Target, the antitoxin VbhA domain-containing protein from Acidovorax: MDAALRERTREAMAQTDAIFALEGFEPTPESRVVNAAILDGRVTIPQLIAEMSGYVREHKTMSGFVESRSWASCTHG
Starting design, an antibody Fv with each chain numbered sequentially: VH: EVKLLESGGGLVKPGGSLKLSCTASGITLSSNIMSWVRQIPEKRLEWVASINQAGTISYPDSVAGRFTISRDNVRNILYLQMSSLRSEDTALYYCARMQKGSYWGQGTLVTVSS VL: DIVMTQAAFSNPVTLGTSASISCRSTKSLLFFLGGIALYWYLQKPGQSPQLLIYQGSYRNSGVPNRFSSSGSGTDFTLRISRVEAEDVGVYYCAQRLERPYTFGGGTKLEIK

Folding the sequences together gives this model.
Amino acid sequence: MDAALRERTREAMAQTDAIFALEGFEPTPESRVVNAAILDGRVTIPQLIAEMSGYVREHKTMSGFVESRSWASCTHG
Amino acid sequence: EVKLLESGGGLVKPGGSLKLSCTASGITLSSNIMSWVRQIPEKRLEWVASINQAGTISYPDSVAGRFTISRDNVRNILYLQMSSLRSEDTALYYCARMQKGSYWGQGTLVTVSS
Amino acid sequence: DIVMTQAAFSNPVTLGTSASISCRSTKSLLFFLGGIALYWYLQKPGQSPQLLIYQGSYRNSGVPNRFSSSGSGTDFTLRISRVEAEDVGVYYCAQRLERPYTFGGGTKLEIK
Repeated sequence: MDAALRERTREAMAQTDAIFALEGFEPTPESRVVNAAILDGRVTIPQLIAEMSGYVREHKTMSGFVESRSWASCTHG
Repeated sequence: EVKLLESGGGLVKPGGSLKLSCTASGITLSSNIMSWVRQIPEKRLEWVASINQAGTISYPDSVAGRFTISRDNVRNILYLQMSSLRSEDTALYYCARMQKGSYWGQGTLVTVSS
Repeated sequence: DIVMTQAAFSNPVTLGTSASISCRSTKSLLFFLGGIALYWYLQKPGQSPQLLIYQGSYRNSGVPNRFSSSGSGTDFTLRISRVEAEDVGVYYCAQRLERPYTFGGGTKLEIK
């Protein structure tokens, strides 16, 4: 992800957080893990959507989704 | 240190009006979702009004059209203007931030009785 | 309106043991991206409510880790390990998924 795209993506994430804050919702630790993975290039948005869809189809819930993802942890050392 | 102090409660006849105030320190009301929540003593809690950072206001049907939440951003005071009061409005009224980082005042008692 | 249902009393517990408090909603509280719009409050005798758990399972600042909450979208349990005398009070569940925001009737924690 080039620097310009990364910055625009970060800005879009901040705007989404601001909208939910008006309804009293804080970003969850899971959402922060997902956002960090996108910004670091560990998962792409199309890949994330496909994996979420498959997980919900199989499990009928989002519970445990992020925990089960290989891209969820930062494996730099 | 956050402090919320409600005032303006009292005894009022049915059909009457009352204006509650909540003086806040240590928290900026215009940067928070602030709510009024009422409680019949030792009974359930009922949400009655909210105002968010953008000034968006909401009420349940039970008080819509009779209660008005507002805030003075300069003085950092939250208000609840109550009109057409009914006996079922009798309760302890709390000024609160209900969500994460929650703060509640001690409440001000409103009694509606003939 | 979403109705939140709690039993009025918990099973009595001995100090130092675990307590569980149940809450049920008439509609799933699952929110966008798997969030849960469930909140737990404690009202100690003579005090205002205080927030314990927000957004399903996250402890509010200063709440000990012996408090935890779990749930499946409509059925929720607050668990208190190693119950202390200061935990006495009424526990309320609440939803903030949609207006009007609603509370359960409260569950009084009883100590043997």

Every structure and every binding result described here is computed by a model; none has been measured.

## Variant 1: L:F32I with L:Y101D

In the starting design, L:Phe32 packs against the target's Phe20, and L:Tyr101 only grazes the target's Glu23. This variant changes the first to isoleucine and the second to aspartate. Built from the incumbent, it is predicted to be the weaker binder, so the incumbent stays. The model finds no reliable placement for either new side chain. One plausible cost is that Asp101 brings a negative charge near Glu23, which is also negative, but the two mutations can't be separated here.

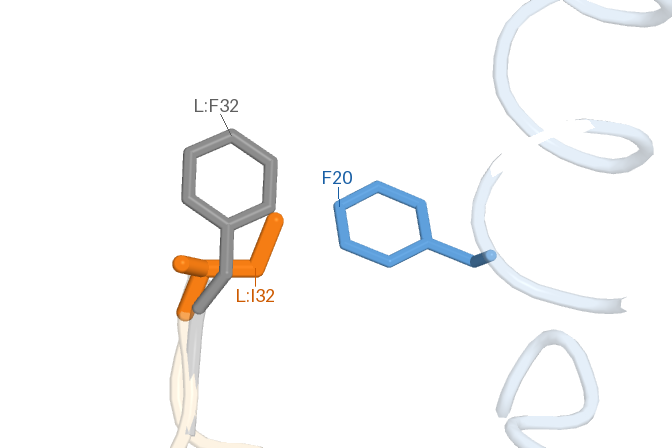
L:F32I, with the old side chain in gray, the new one in orange and the target's Phe20 in blue, the variant laid onto the earlier design's pose. Here and below, any dashes link polar atoms that lie close in one sampled model; only those that persist from model to model count as bonds in the text.

## Variant 2: H:Q53K

H:Gln53 sits in CDR-H2 and packs on the target's Leu22. The mutation replaces its neutral amide with a longer, positively charged side chain. Taken alone, this variant may well bind less tightly than the incumbent, the model predicts, and it is set aside. Lys53 has no dependable modelled position, so the contacts don't explain the result.

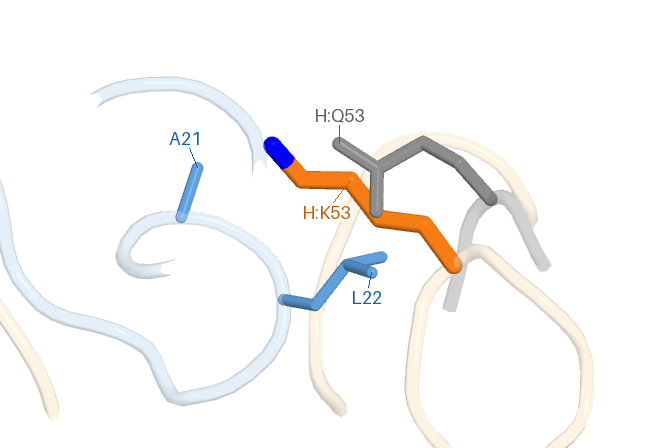
H:Q53K beside the target's Ala21 and Leu22.

## Variant 3: H:I33Y, H:Q53K and L:L33N

The same lysine returns with two partners. H:Ile33, in CDR-H1, packs on the target's Glu23, while L:Leu33, in CDR-L1, just brushes Met52. They become tyrosine and asparagine. The variant shows poorer predicted binding, and the incumbent is unchanged. Again the model can't place the new side chains with confidence, so it offers no contact-based reason, and no single mutation can be blamed.

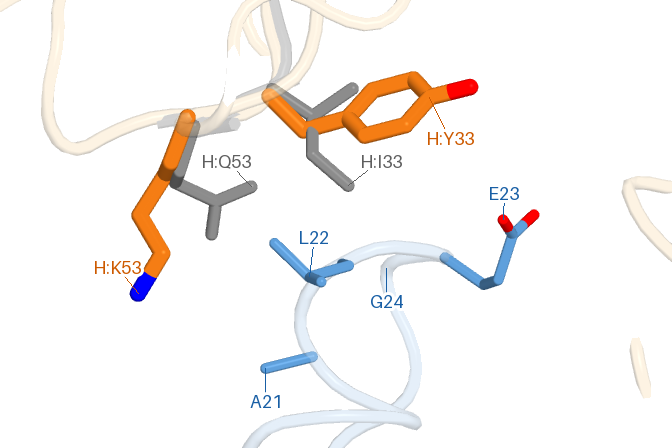
H:I33Y and H:Q53K near the target's Ala21, Leu22, Glu23 and Gly24, the variant laid onto the earlier design's pose.

## Variant 4: H:Q53K, L:L33N and L:G34Y

Here Lys53 and Asn33 are joined by a tyrosine at L:34, where a glycine only grazes the target's Met62. Built from the incumbent, this variant is predicted to be the stronger binder, and all three mutations carry forward. The modelled pose shifts. Tyr34 hydrogen-bonds to Asp17 and packs on Phe20, Phe25, Glu26 and Pro27. Asn33 hydrogen-bonds to Asn35, packs on Ser31 and pairs backbone to backbone with Thr28. Lys53 packs on Ala21 and Leu22. Tyr34 probably helps by supplying a large aromatic ring with a polar hydroxyl where glycine has no side chain, though the three mutations arrive together.

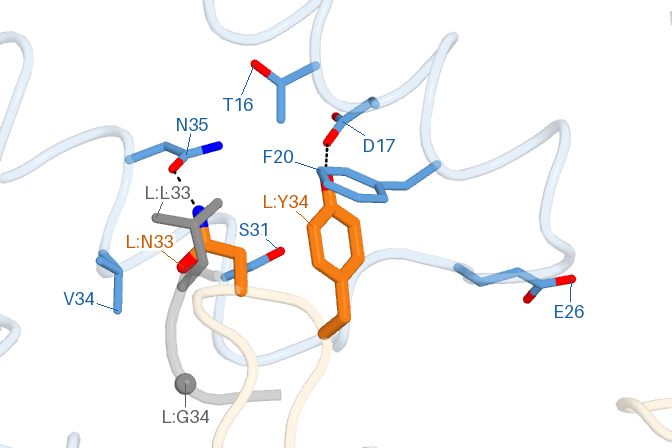
L:G34Y and L:L33N among the target's Asp17, Phe20, Glu26, Ser31 and Asn35, the old binder laid onto the new pose.

## Variant 5: L:Y39R

L:Tyr39, also in CDR-L1, lightly touches the target's Phe25. Arginine replaces its aromatic ring with a long, charged chain. Taken alone, this variant may well bind less tightly than the incumbent, by the model's estimate, so Tyr39 stays. Arg39 makes no lasting contact with the target. A likely reason is that a charged group gains little beside a greasy phenylalanine.

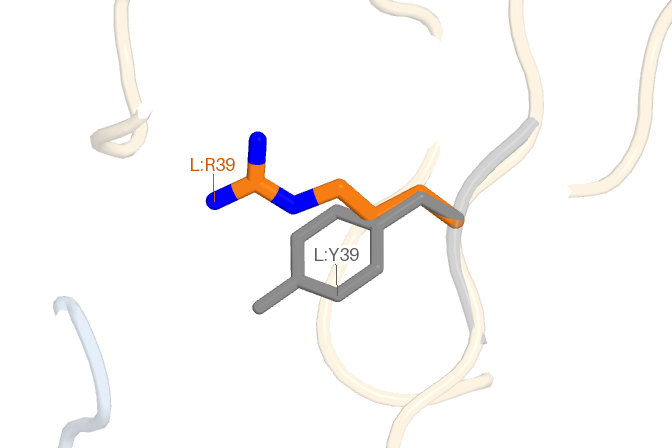
L:Y39R, the old binder laid onto the new pose, with no target residue close enough to be drawn.

## Variant 6: L:F31Y, L:Y34L and L:Y39P

Three CDR-L1 aromatics change at once. L:Phe31 packs on the target's Phe20 and Phe25, L:Tyr34 holds its hydrogen bond to Asp17 and its broad packing, and L:Tyr39 skims Phe25. The variant shows far poorer predicted binding, and none of the mutations is kept. No new side chain has a trustworthy position. Leucine can't hydrogen-bond to Asp17 as Tyr34 does, which may be part of the loss, but the shares of the three can't be told apart.

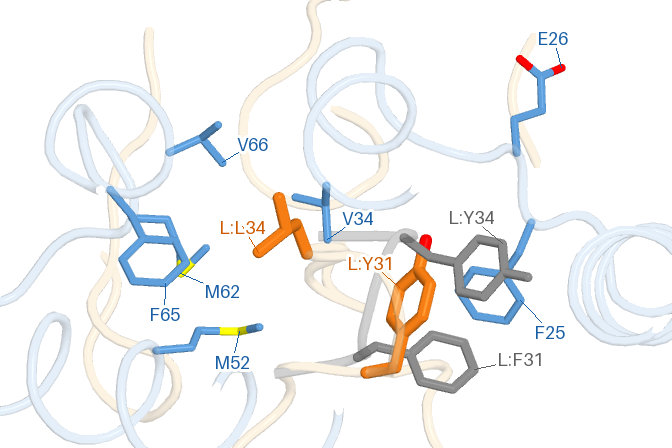
L:Y34L and L:F31Y near the target's Phe25, Glu26, Val34 and Met52, the variant laid onto the earlier design's pose.

## Variant 7: H:I33Y, L:I36R and L:A37L

H:Ile33 packs on the target's Glu23, L:Ile36 has no stable contact, and L:Ala37 packs on Phe25. Built from the incumbent, the variant with tyrosine, arginine and leucine at these positions is predicted to be the stronger binder by a large margin. All three carry forward. Tyr33 still packs on Glu23, Leu37 still packs on Phe25, and Arg36 only skims Lys60. Nearby, H:Asn52 now packs on Glu23 and L:Tyr54 on Glu26, while H:Lys100 loses its salt bridge with Glu26. Leu37 may help by offering Phe25 more hydrophobic surface than alanine, but the gain belongs to the set.

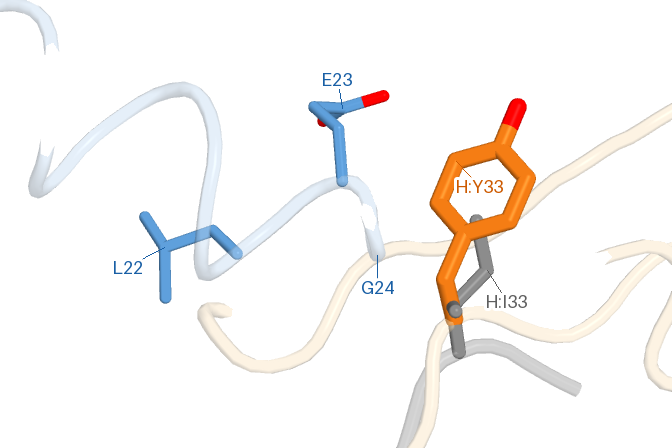
H:I33Y beside the target's Leu22, Glu23 and Gly24.

## Variant 8: L:Y34W with L:Y58W

L:Tyr34 keeps its hydrogen bond to Asp17 and its packing, and L:Tyr58, in CDR-L2, lightly touches the target's Thr28 and Pro29. Both become tryptophan. Taken alone, the variant may well bind less tightly than the incumbent, the model suggests, and both tyrosines stay. Trp58 now packs on Thr28 and Pro29, and Trp34 packs on the same residues as before, plus Asp17, but without the hydrogen bond. That missing bond is the likeliest cost, though the mutations are not tested apart.

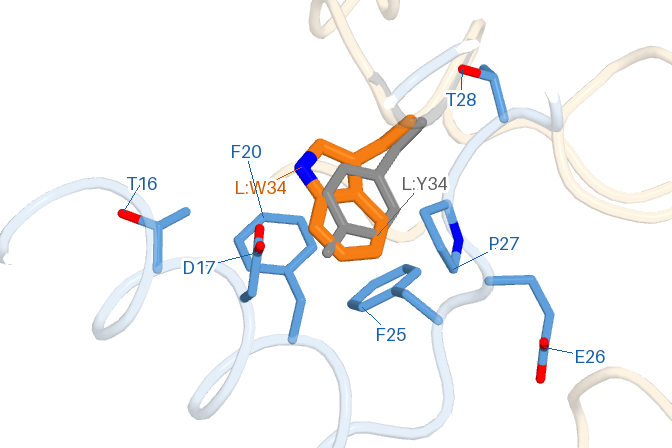
L:Y34W among the target's Asp17, Phe20, Phe25, Glu26 and Pro27.

## Variant 9: L:Y54H

L:Tyr54 is a framework residue that packs on the target's Glu26. Histidine puts a smaller ring there. The variant shows poorer predicted binding, and Tyr54 is retained. His54 has no stable contact, and L:Gln55 also stops packing on Glu26. H:Lys100 regains its salt bridge with Glu26, yet this doesn't rescue the prediction. Histidine's smaller size probably costs it the contact.

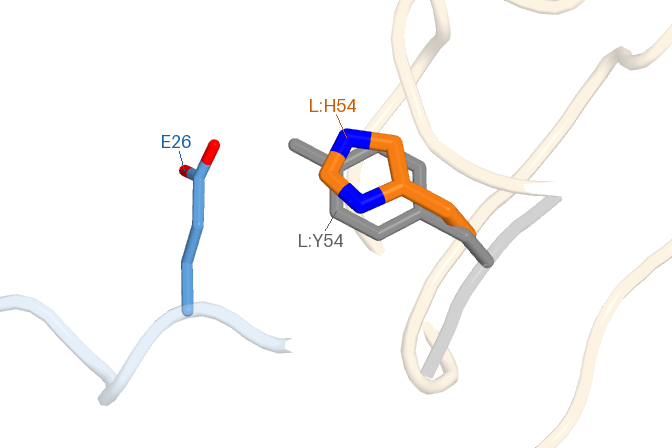
L:Y54H beside the target's Glu26.

## Variant 10: L:F31W with L:Y34F

L:Phe31 now packs on the target's Phe20, and L:Tyr34 makes its usual contacts. The first gains a bulkier ring; the second loses only its hydroxyl. Built from the incumbent, this variant is predicted to be much the weaker binder, and the incumbent stands. Neither new side chain is placed reliably. Phenylalanine can't make Tyr34's hydrogen bond to Asp17, a plausible part of the loss, but Trp31 may matter too.

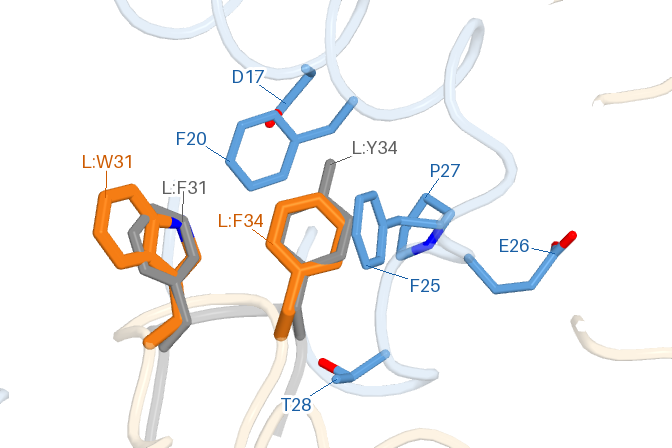
L:Y34F and L:F31W near the target's Asp17, Phe20, Phe25 and Glu26.

## Variant 11: L:F32I

This mutation appears in the first variant, but now it stands alone in a different pose. L:Phe32 here packs on the target's Val34, Ile38 and Leu48. Taken alone, the variant may well bind more tightly than the incumbent, according to the model, and Ile32 carries forward. It packs on Leu48, Ile49 and Met52. A compact aliphatic side chain probably suits this aliphatic pocket better than a flat ring.

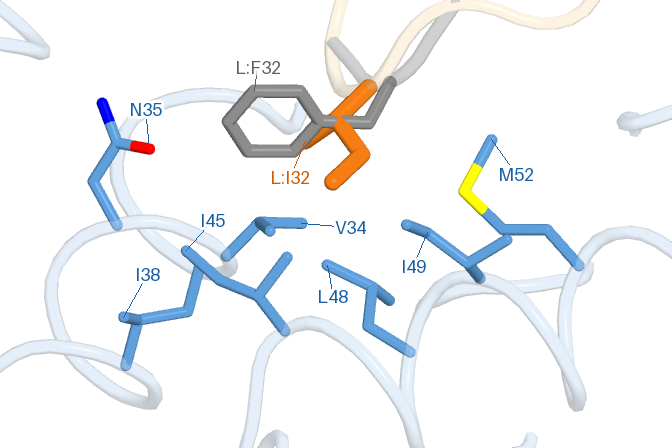
L:F32I among the target's Val34, Leu48, Ile49 and Met52.

## Variant 12: H:K53L with L:N33G

H:Lys53 hydrogen-bonds through its side chain to the backbone of the target's Ala21, pairs backbone to backbone with Leu22 and packs on it. L:Asn33 hydrogen-bonds to Asn35, packs on Ser31 and Val34, and holds Thr28 through its backbone. The variant shows far poorer predicted binding, so both residues stay. Leu53 only packs on Leu22, and Gly33 keeps only the backbone bonds to Thr28. The likely cause is the loss of polar side chains that hydrogen-bond to the target, with the two losses inseparable.

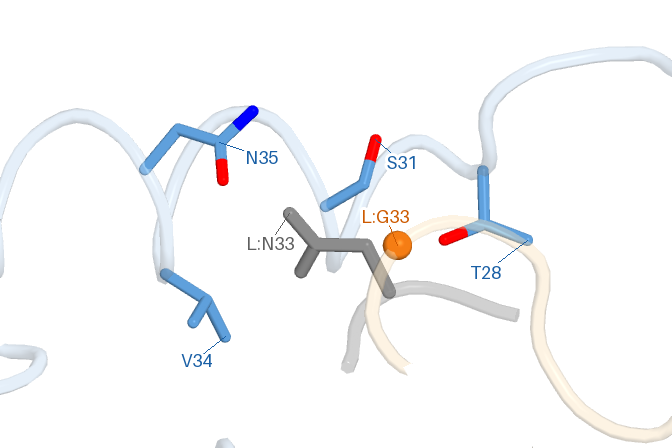
L:N33G beside the target's Thr28, Ser31, Val34 and Asn35.

## Variant 13: L:F31L

L:Phe31 packs on the target's Thr16 and Phe20. Leucine is still hydrophobic, but smaller and not aromatic. Built from the incumbent, this variant is predicted to be the weaker binder, and Phe31 remains. Leu31 keeps Phe20 but loses Thr16, and neighboring L:Leu30 no longer packs on Val56. The smaller side chain probably covers too little of the target.

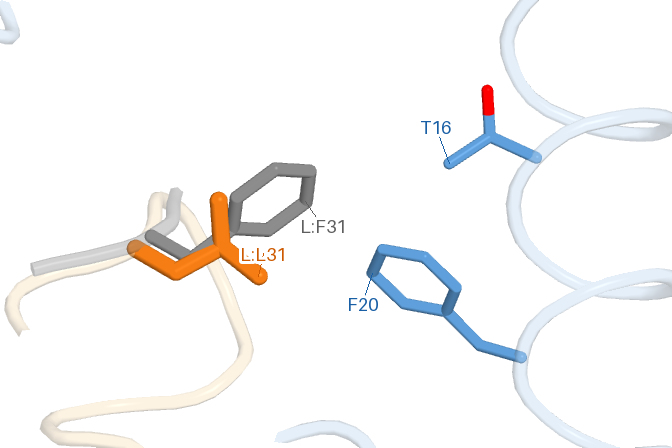
L:F31L beside the target's Thr16 and Phe20.

## Variant 14: L:S57D with L:R96L

L:Ser57, in CDR-L2, has no stable contact. L:Arg96, in CDR-L3, hydrogen-bonds to the backbone of the target's Glu23 and packs on Phe25. Taken alone, this variant may well bind more tightly than the incumbent, the model predicts, and both mutations carry forward. Asp57 hydrogen-bonds to Thr61 and to the backbone of Met62. Leu96 keeps Phe25, while H:Gln99 takes up a hydrogen bond to the backbone of Glu23. Asp57's new polar contacts may drive the gain, though Leu96 arrives with it.

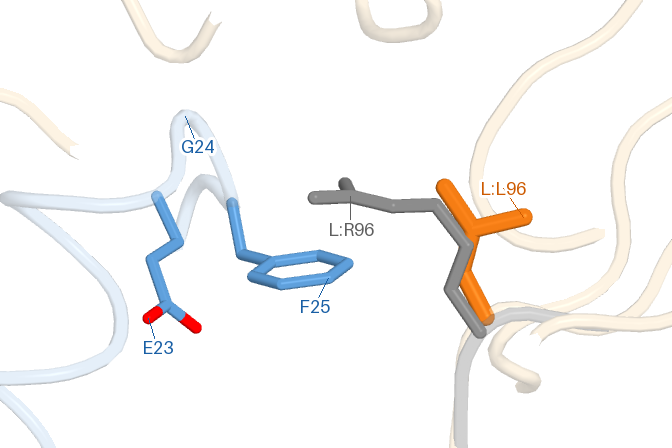
L:R96L beside the target's Glu23, Gly24 and Phe25.

## Variant 15: H:K53Y, L:I32L and L:D57I

H:Lys53 and L:Asp57 hold the hydrogen bonds already described, and L:Ile32 packs on the target's Leu48, Ile49 and Met52. The variant shows far poorer predicted binding, and the incumbent stays. Tyr53 packs on Ala21 and Leu22 but lacks the side-chain hydrogen bond. Leu32 keeps only Leu48, and Ile57 merely grazes Thr61. Isoleucine can't replace aspartate's hydrogen bonds, a probable part of a shared loss.

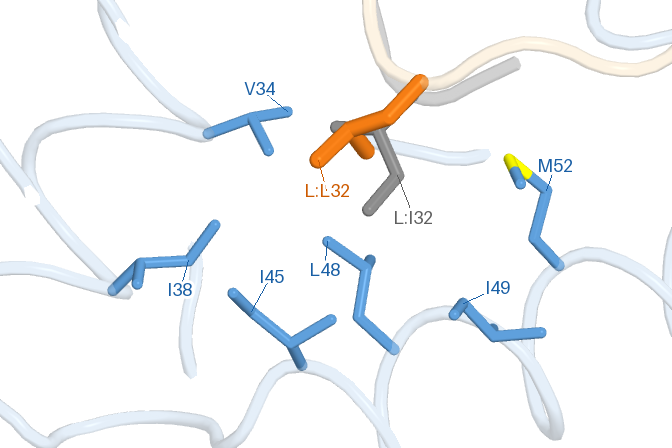
L:I32L among the target's Val34, Leu48, Ile49 and Met52.

## The best design

The overall best is the incumbent set by L:S57D with L:R96L, predicted to bind far better than the starting design: VH: EVKLLESGGGLVKPGGSLKLSCTASGITLSSNYMSWVRQIPEKRLEWVASINKAGTISYPDSVAGRFTISRDNVRNILYLQMSSLRSEDTALYYCARMQKGSYWGQGTLVTVSS VL: DIVMTQAAFSNPVTLGTSASISCRSTKSLLFINYGRLLYWYLQKPGQSPQLLIYQGDYRNSGVPNRFSSSGSGTDFTLRISRVEAEDVGVYYCAQLLERPYTFGGGTKLEIK

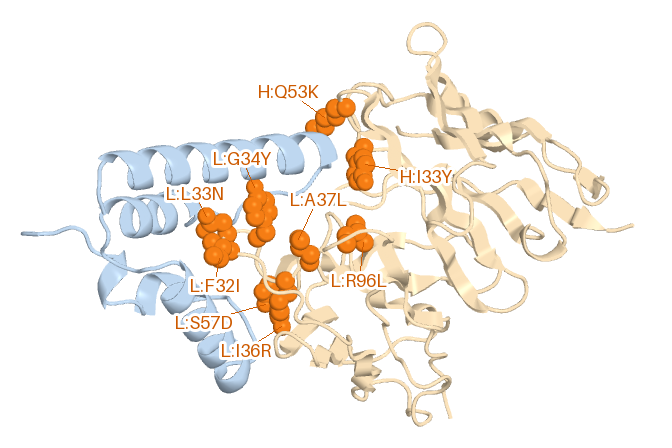
The whole final complex, target in pale blue and binder in pale orange, with side chains that differ from the start as orange spheres.

## What this target wants from a binder

The predictions favor a CDR-L1 that presents a different kind of side chain at each step. L:31 wants phenylalanine against Phe20: leucine does worse alone, and tyrosine and tryptophan appear only in losing combinations. L:32 wants isoleucine in the aliphatic pocket, a preference shown by a single mutation in the improved pose. L:33 favors asparagine, for Ser31, Val34 and Asn35. L:34 favors tyrosine, whose ring packs widely while it hydrogen-bonds to Asp17; leucine, tryptophan and phenylalanine all fall short there, though always alongside other changes. Leucine at L:37 suits Phe25, with the same caution.

Around this core, polar groups appear to matter where they find partners. Lysine at H:53 reaches the backbone of Ala21, but it helps only in company. Aspartate at L:57 reaches Thr61 and Met62. Positive charges at H:Lys100 and L:Arg99 form salt bridges with Glu26 and Glu23 in the final model.

The predictions advise against negative charge near Glu23, arginine at L:39, histidine at L:54, and trading hydrogen-bonding side chains for purely greasy ones. They also show that context counts: L:F32I loses in one setting and wins in another, so a mutation is worth retesting once the pose changes.